Mutating a minibinder against a DUF2288 family protein

The surface this binder covers is formed mainly by two helices and a short loop of a DUF2288 family protein from Oligoflexus. It combines exposed valine and phenylalanine side chains with two positively charged arginines. The binder is a three-helix protein of 65 residues. All structures and binding effects here are computer predictions, not measurements.

Target sequence: MSQNPELELRPKLAAEVDIAPWSALVRHFAFGRVYVVRPPWDILDAALALHRDDKAAVQEAMTQKRLEQPHDEEVQAWVTTNANFDVLVISPFVLIQVQNDRQT

Starting binder: MISKRERMERNLKRMALAVELMEQLGDFDPAFAAFLERGERLFDNATDADIEAYEREFEREFLGQ

Structure prediction before any mutation:
């Protein structure tokens, strides 16, 4: 009897989610690695799509603006608000989600 | 698909914004600012290999650990 490793991937990724202030992410942003996850996706939806190399799901999410690089205006605003983020690295991507945007 | 030169140009612009953001956060990093200045001087005549070496150095020095 063998375990199905796919059933354990989402909890494994969830355990890797960290919290970081914008100041810790600015260098990753500078090199184009930071991607913002927006509702209705949560950070794990994005992480699973990237991990599985699901190009169609990623492209649709980008078209719908549910996964995109931060806009210049919002990166500047995050300095003022002292924002904190859920953060998950799926190399080379650094996925972030503003904590006010995640589901409760 | 973008060229390595276009990627470097975009990265240099983001790095310039990042220096401003670090300053506003009270987290100015003179090594990062010096690294940006070197990249701006390099850019005009950079080969693809120069760009890749610059990118690897960035990852090692500023994104590592």

Each design is compared with the parent sequence, meaning the best binder so far. Mutations are always in the binder, and residues belong to the binder unless marked as the target's.

1. Q: R14, in the first helix, rests against target F29, A30 and G32, hydrogen-bonding to the backbone of the first two. F58, in the third, touches target F31. Does combining R14->Y and F58->I help or hurt? A: It hurts predicted binding badly. No reliable complex emerges. Losing the arginine's hydrogen bonds or the aromatic contact could be responsible.

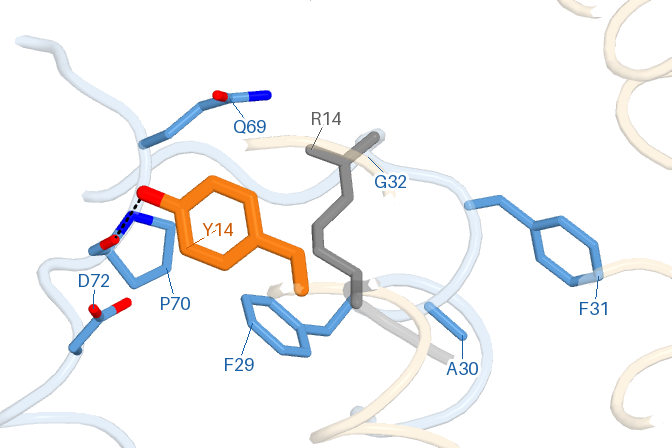
R14->Y, with the old side chain in gray, the new one in orange and target residues, including F29, A30 and G32, in blue. The close-ups each come from a single predicted structure, whose polar contacts are dashed; the discussion ignores those that don't recur across predictions.

2. Q: M22, in the first helix, touches target V26 and R27, while L63, in the tail, touches target R27, H28 and R33. Do M22->V and L63->M cost us anything? A: Yes, much of the predicted binding is lost. The binder has no dependable placement. Valine is shorter than methionine and less suited to helices, which may contribute.

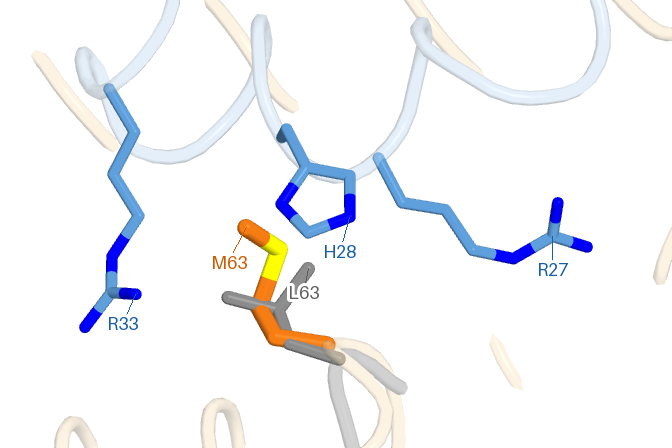
L63->M, overlaid on the parent's pose, near target R27, H28 and R33.

3. Q: E20, in the first helix, has no lasting target contact, and L63 lies against target R27, H28 and R33. Is E20->K with L63->H affinity-enhancing, affinity-reducing or affinity-neutral? A: Affinity-enhancing, as modelled, and both mutations enter the parent sequence. H63 touches target G32 and R33, hydrogen-bonding to the former's backbone and, through its own backbone, to the latter. A18 gains contact with target F29 and A30, while N11 and R14 lose some packing. The new bonds may secure the tail, though K20 could contribute without touching the target.

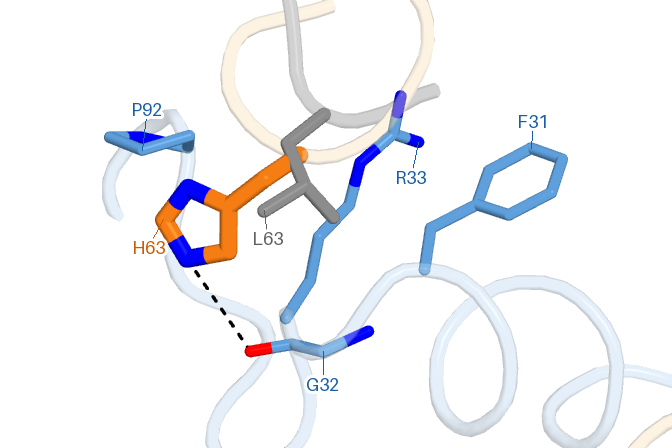
L63->H, with the old binder overlaid on the new pose, near target F31, G32, R33 and P92.

4. Q: L21, in the first helix, meets target V75 and V79, and F32, in the second, meets target A30 and F31. Do L21->K and F32->Y give better affinity than the parent sequence has? A: No, predicted affinity is far poorer, with no convincing bound arrangement. Pressing a charged lysine against two valines is probably costly, although the tyrosine may share the blame.

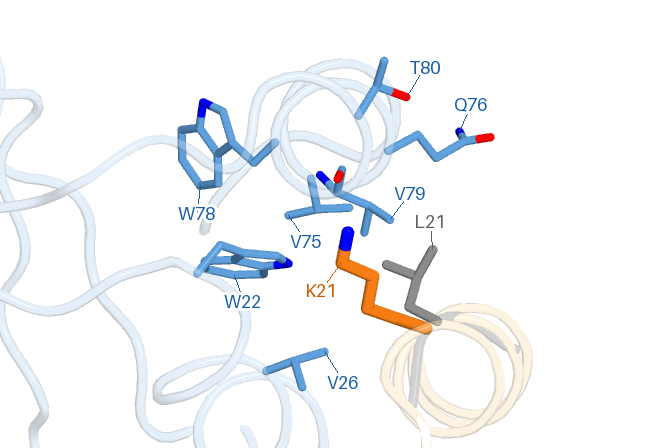
L21->K, overlaid on the parent's pose, near target W22, V75 and V79.

5. Q: F58 leans on target F31. Say we engineer in F58->Y alone: gain, loss or no real change? A: A large predicted loss. Y58 keeps that contact and adds hydrogen bonds to the backbone of target F31 and G32, so the contacts do not explain the drop. Perhaps removing water from the hydroxyl costs more than those bonds repay.

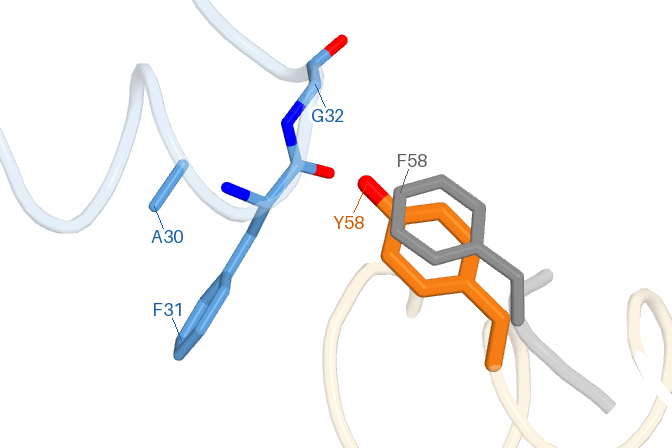
F58->Y beside target A30, F31 and G32.

6. Q: F62, in the third helix, touches target F31 and hydrogen-bonds through its backbone to target R33. Is F62->K worth it? A: Not for binding; little change is expected, and the parent sequence stays. K62 keeps the backbone bond but loses the ring's packing. H63 lets go of target G32, while R14 and L17 gain contacts that may compensate. The ring appears dispensable here.

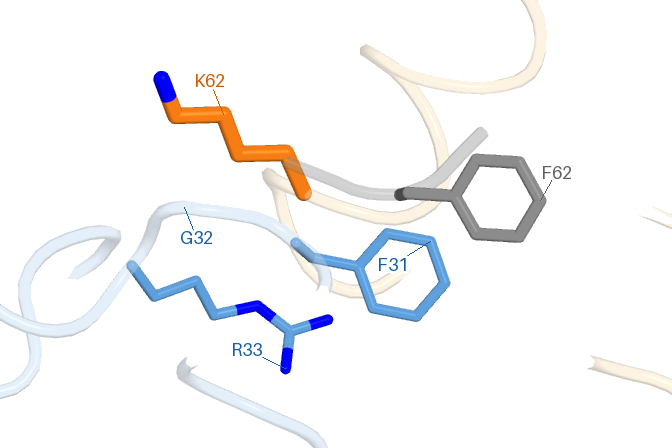
F62->K beside target F31, G32 and R33.

7. Q: L25, late in the first helix, covers target S23 and V26. Does L25->T help or hurt? A: It hurts predicted binding severely. T25 only grazes target V26, and the salt bridge from binder D27 to target R27 disappears. Threonine is probably too short and polar to cover this patch.

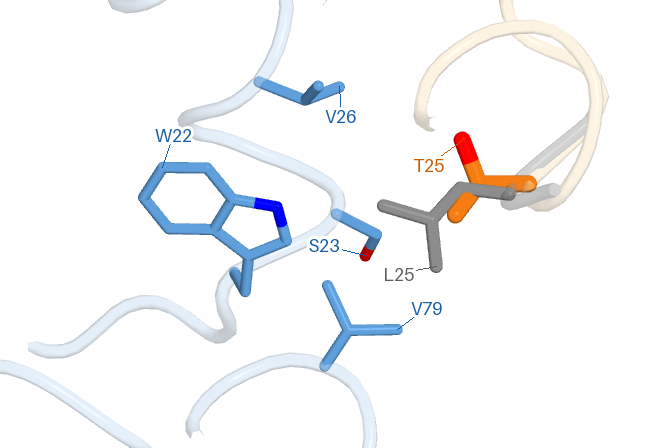
L25->T beside target W22, S23, V26 and V79.

8. Q: Binder D27, in the loop after the first helix, forms a salt bridge with target R27. Does D27->H cost us anything? A: Yes, computed binding falls sharply. H27 finds no stable partner, and binder M22 and D29 stop packing against target R27. A mostly neutral histidine likely cannot hold that arginine in place as a carboxylate does.

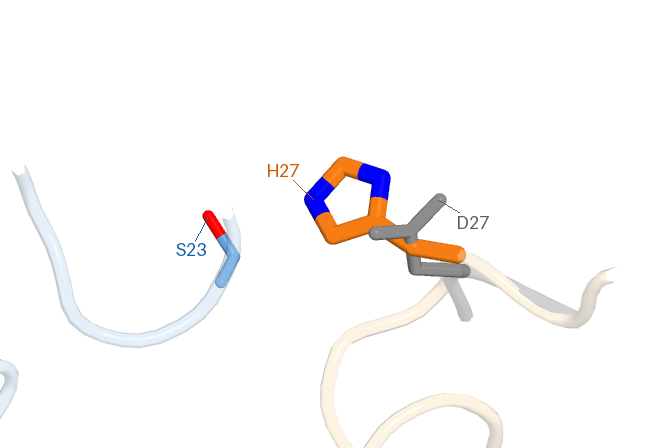
D27->H, with the old binder overlaid on the new pose, near target S23.

9. Q: Q65, at the tip of the tail, only brushes target R33. Does Q65->L count as affinity-enhancing, affinity-reducing or affinity-neutral? A: Affinity-enhancing in the prediction, so it joins the parent sequence. L65 nestles against target G32, R33, P92 and F93 and forms a backbone-to-backbone hydrogen bond with target F31. Leucine suits the nonpolar proline and phenylalanine rings, and this anchor apparently outweighs H63 losing its hold on target G32.

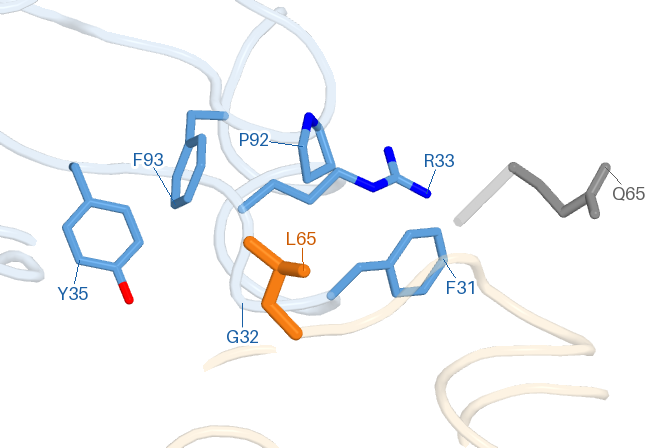
Q65->L, with the old binder overlaid on the new pose, near target R33, P92 and F93.

10. Q: In the first helix, A18 touches target F29 and A30, and L25 touches target S23, V26 and V79. Do A18->L and L25->M improve on the parent's affinity? A: No, modelled affinity is much poorer. The binder shifts: L18 adds target V26, M25 moves to target V79 and T80, and binder D27 loses its salt bridge. Extra bulk or length may push the helix out of its seat.

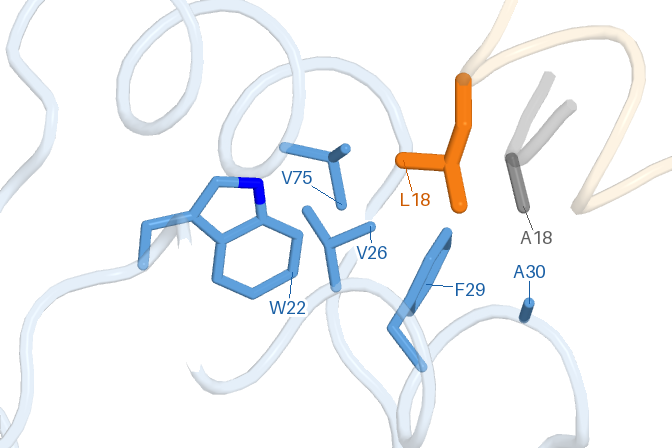
A18->L beside target V26, F29 and A30.

11. Q: Binder D29, in the first loop, lies against target R27 and forms a salt bridge with it, while F58 meets target F31. Say we make D29->Q and F58->Y: gain, loss or no real change? A: A heavy loss is predicted, without a trustworthy pose. Glutamine removes a complementary charge, but F58->Y was damaging alone in design 5, so the glutamine's share is unknown.

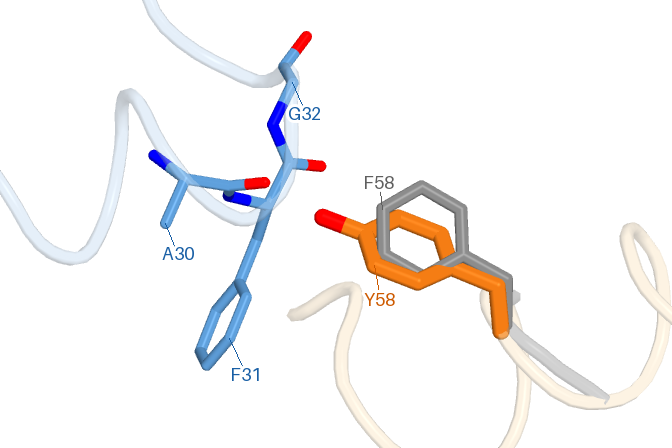
F58->Y, overlaid on the parent's pose, near target A30, F31 and G32.

12. Q: F58 still contacts target F31 now that the parent sequence carries L65. Is F58->Y alone worth it here? A: Probably not; binding is predicted to fall steeply again. Y58 retains the packing and hydrogen-bonds to the backbone of target A30 and F31. As before, the contacts offer no explanation, and added hydrogen bonds prove a poor guide to the outcome.

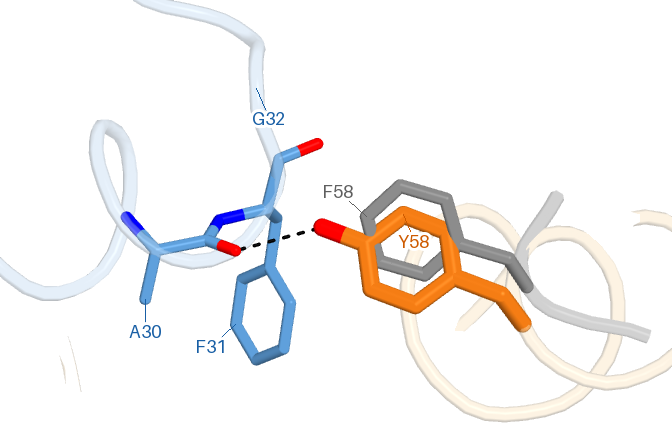
F58->Y with target A30, F31 and G32.

13. Q: R14 rests on target F29 and G32, while Q24, further along the first helix, skims target V79. Does pairing R14->K with Q24->E help or hurt? A: It hurts greatly in the model, which cannot place the binder reliably. Lysine preserves the charge but not arginine's shape, which may matter, as may the new negative charge at position 24.

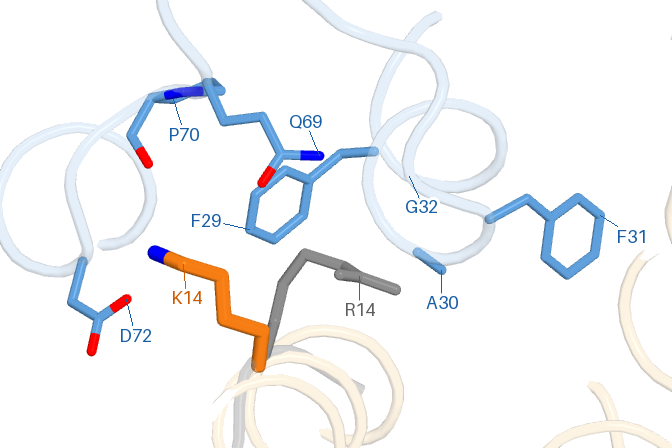
R14->K, overlaid on the parent's pose, near target F29, G32 and D72.

14. Q: Binder D29 pairs with target R27, and G64, in the tail, lightly contacts target F31. Do D29->R and G64->L cost us any binding? A: Yes, a great deal by prediction, and no clear docking remains. The new arginine would be expected to repel target R27, while leucine may deny the tail a bend that glycine allows.

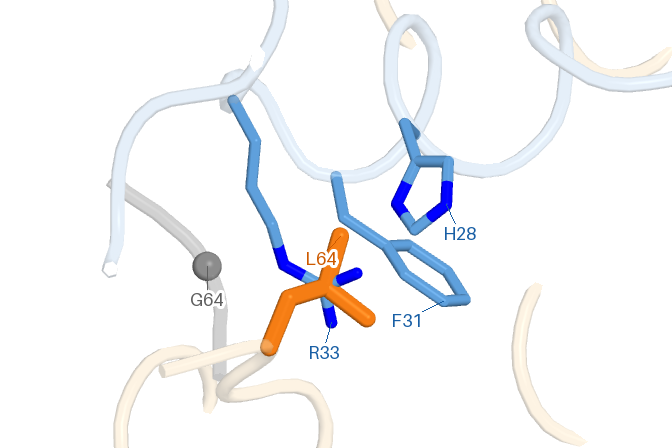
G64->L, overlaid on the parent's pose, near target H28, F31 and R33.

15. Q: R14 contacts target F29 and G32, and F58 contacts target F31. Does exchanging them, with R14->F and F58->R, give better affinity? A: No, far poorer affinity is predicted, and the pose is uncertain. Overall composition is unchanged, suggesting that what counts is where the charge and the ring sit.

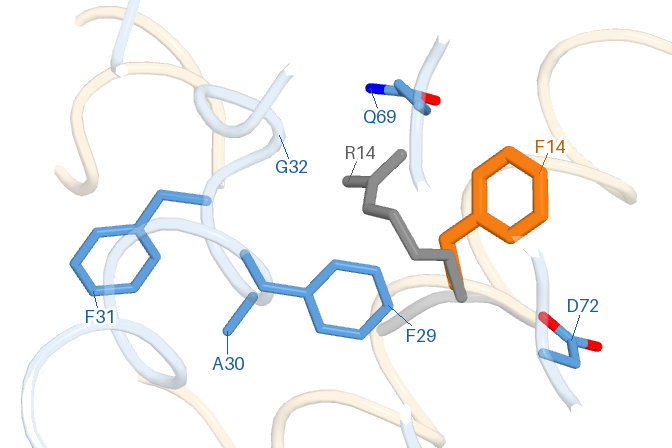
R14->F, overlaid on the parent's pose, near target F29, A30 and G32.

16. Q: G39, in the second helix, makes no consistent target contact. Say we introduce G39->V: gain, loss or no real change? A: A large computed loss. V39 also stays off the target, yet D27 loses its salt bridge, H63 its bond to target R33, and L25 its contact with target V26. The branched side chain may disturb the binder's own helix packing, affecting the interface indirectly.

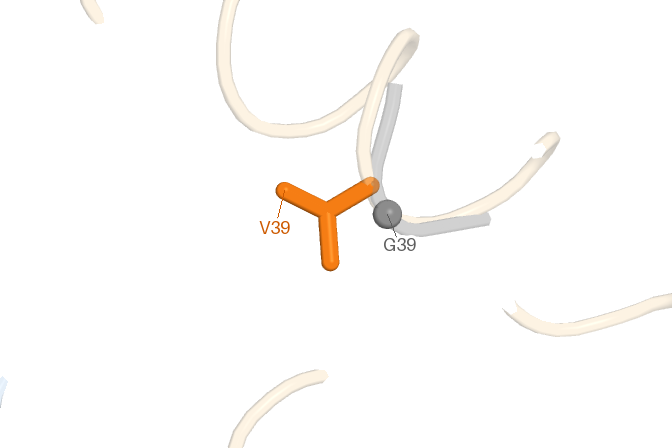
G39->V, with the old binder overlaid on the new pose and no target residue near enough to draw.

17. Q: L17, in the first helix, touches target D72, V75 and Q76. L65 bonds to the backbone of target F31 and touches target G32, R33, P92 and F93. Are L17->Y and L65->F worth it? A: Probably not; a major fall in binding is predicted, with no well-defined complex. Either aromatic ring could be too bulky for a site that accommodates leucine.

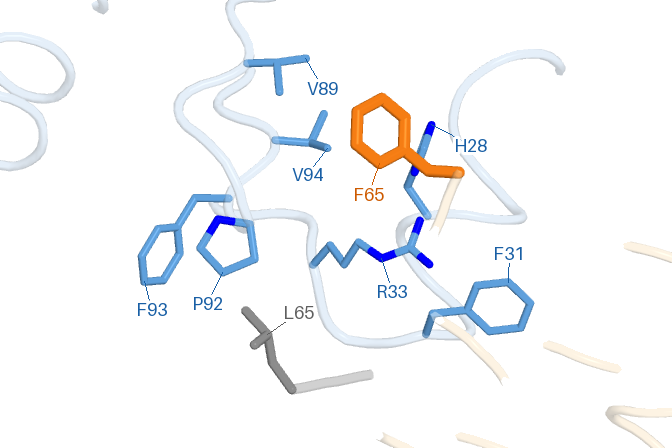
L65->F, overlaid on the parent's pose, near target R33, P92 and F93.

18. Q: R14 lies against target F29 and G32. Does R14->K by itself help or hurt? A: It hurts predicted binding badly, leaving no credible pose. Positive charge alone is evidently insufficient. Arginine's broad, flat guanidinium group may fit against target F29 in a way that lysine cannot, and this mutation could account for design 13 on its own.

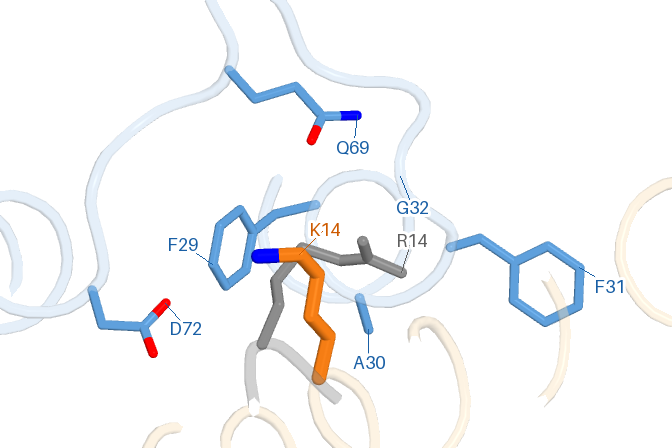
R14->K beside target F29, G32, Q69 and D72.

19. Q: R14 touches target F29 and G32, and binder D27 pairs with target R27. Do R14->Y and D27->W cost us anything? A: Yes, modelled binding drops far below the parent's, and the binder's placement is unresolved. Both positions were sensitive to single mutations, and large aromatics probably replace neither the guanidinium group nor the salt bridge.

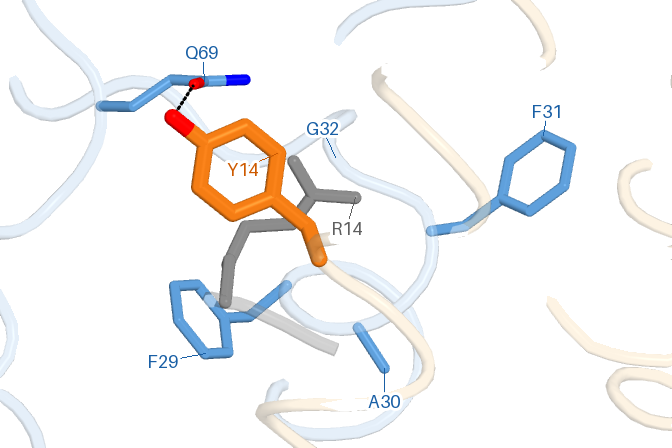
R14->Y beside target F29, A30, G32 and Q69.

The best binder overall is design 9, which carries E20->K, L63->H and Q65->L. It is predicted to bind far better than the starting binder, and its interface is modelled with confidence.

Final binder: MISKRERMERNLKRMALAVKLMEQLGDFDPAFAAFLERGERLFDNATDADIEAYEREFEREFHGL

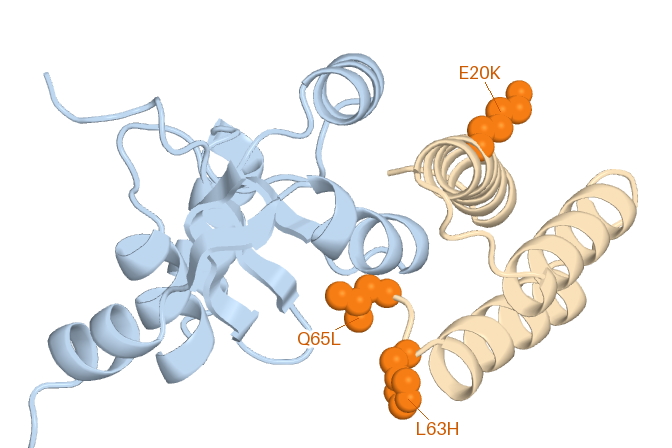
The whole final complex, with the target in pale blue, the binder in pale orange and side chains that differ from the start as orange spheres.

So what does this target want? The predictions favor a closely fitted hydrophobic stripe along the binder's first helix. L17 and L21 cover the target helix bearing V75 and Q76, small A18 sits against target F29 and A30, and M22 and L25 cover target V26. Arginine is preferred at position 14, and the acidic D27 and D29 both engage target R27. Around target F31, the favored design places F32 and F58, whereas the ring of F62 is optional. At the tail, the predictions favor backbone hydrogen bonds to target F31 and R33, plus a leucine reaching target P92 and F93.

Single mutations give the clearest support for R14, L25, D27, F58 and L65; the other preferences rest on paired mutations or modelled contacts. The predictions argue against a short polar residue at position 25, removing the charge at 27, or putting valine at 39, away from the interface. They also disfavor two seemingly mild swaps: lysine at 14 and tyrosine at 58.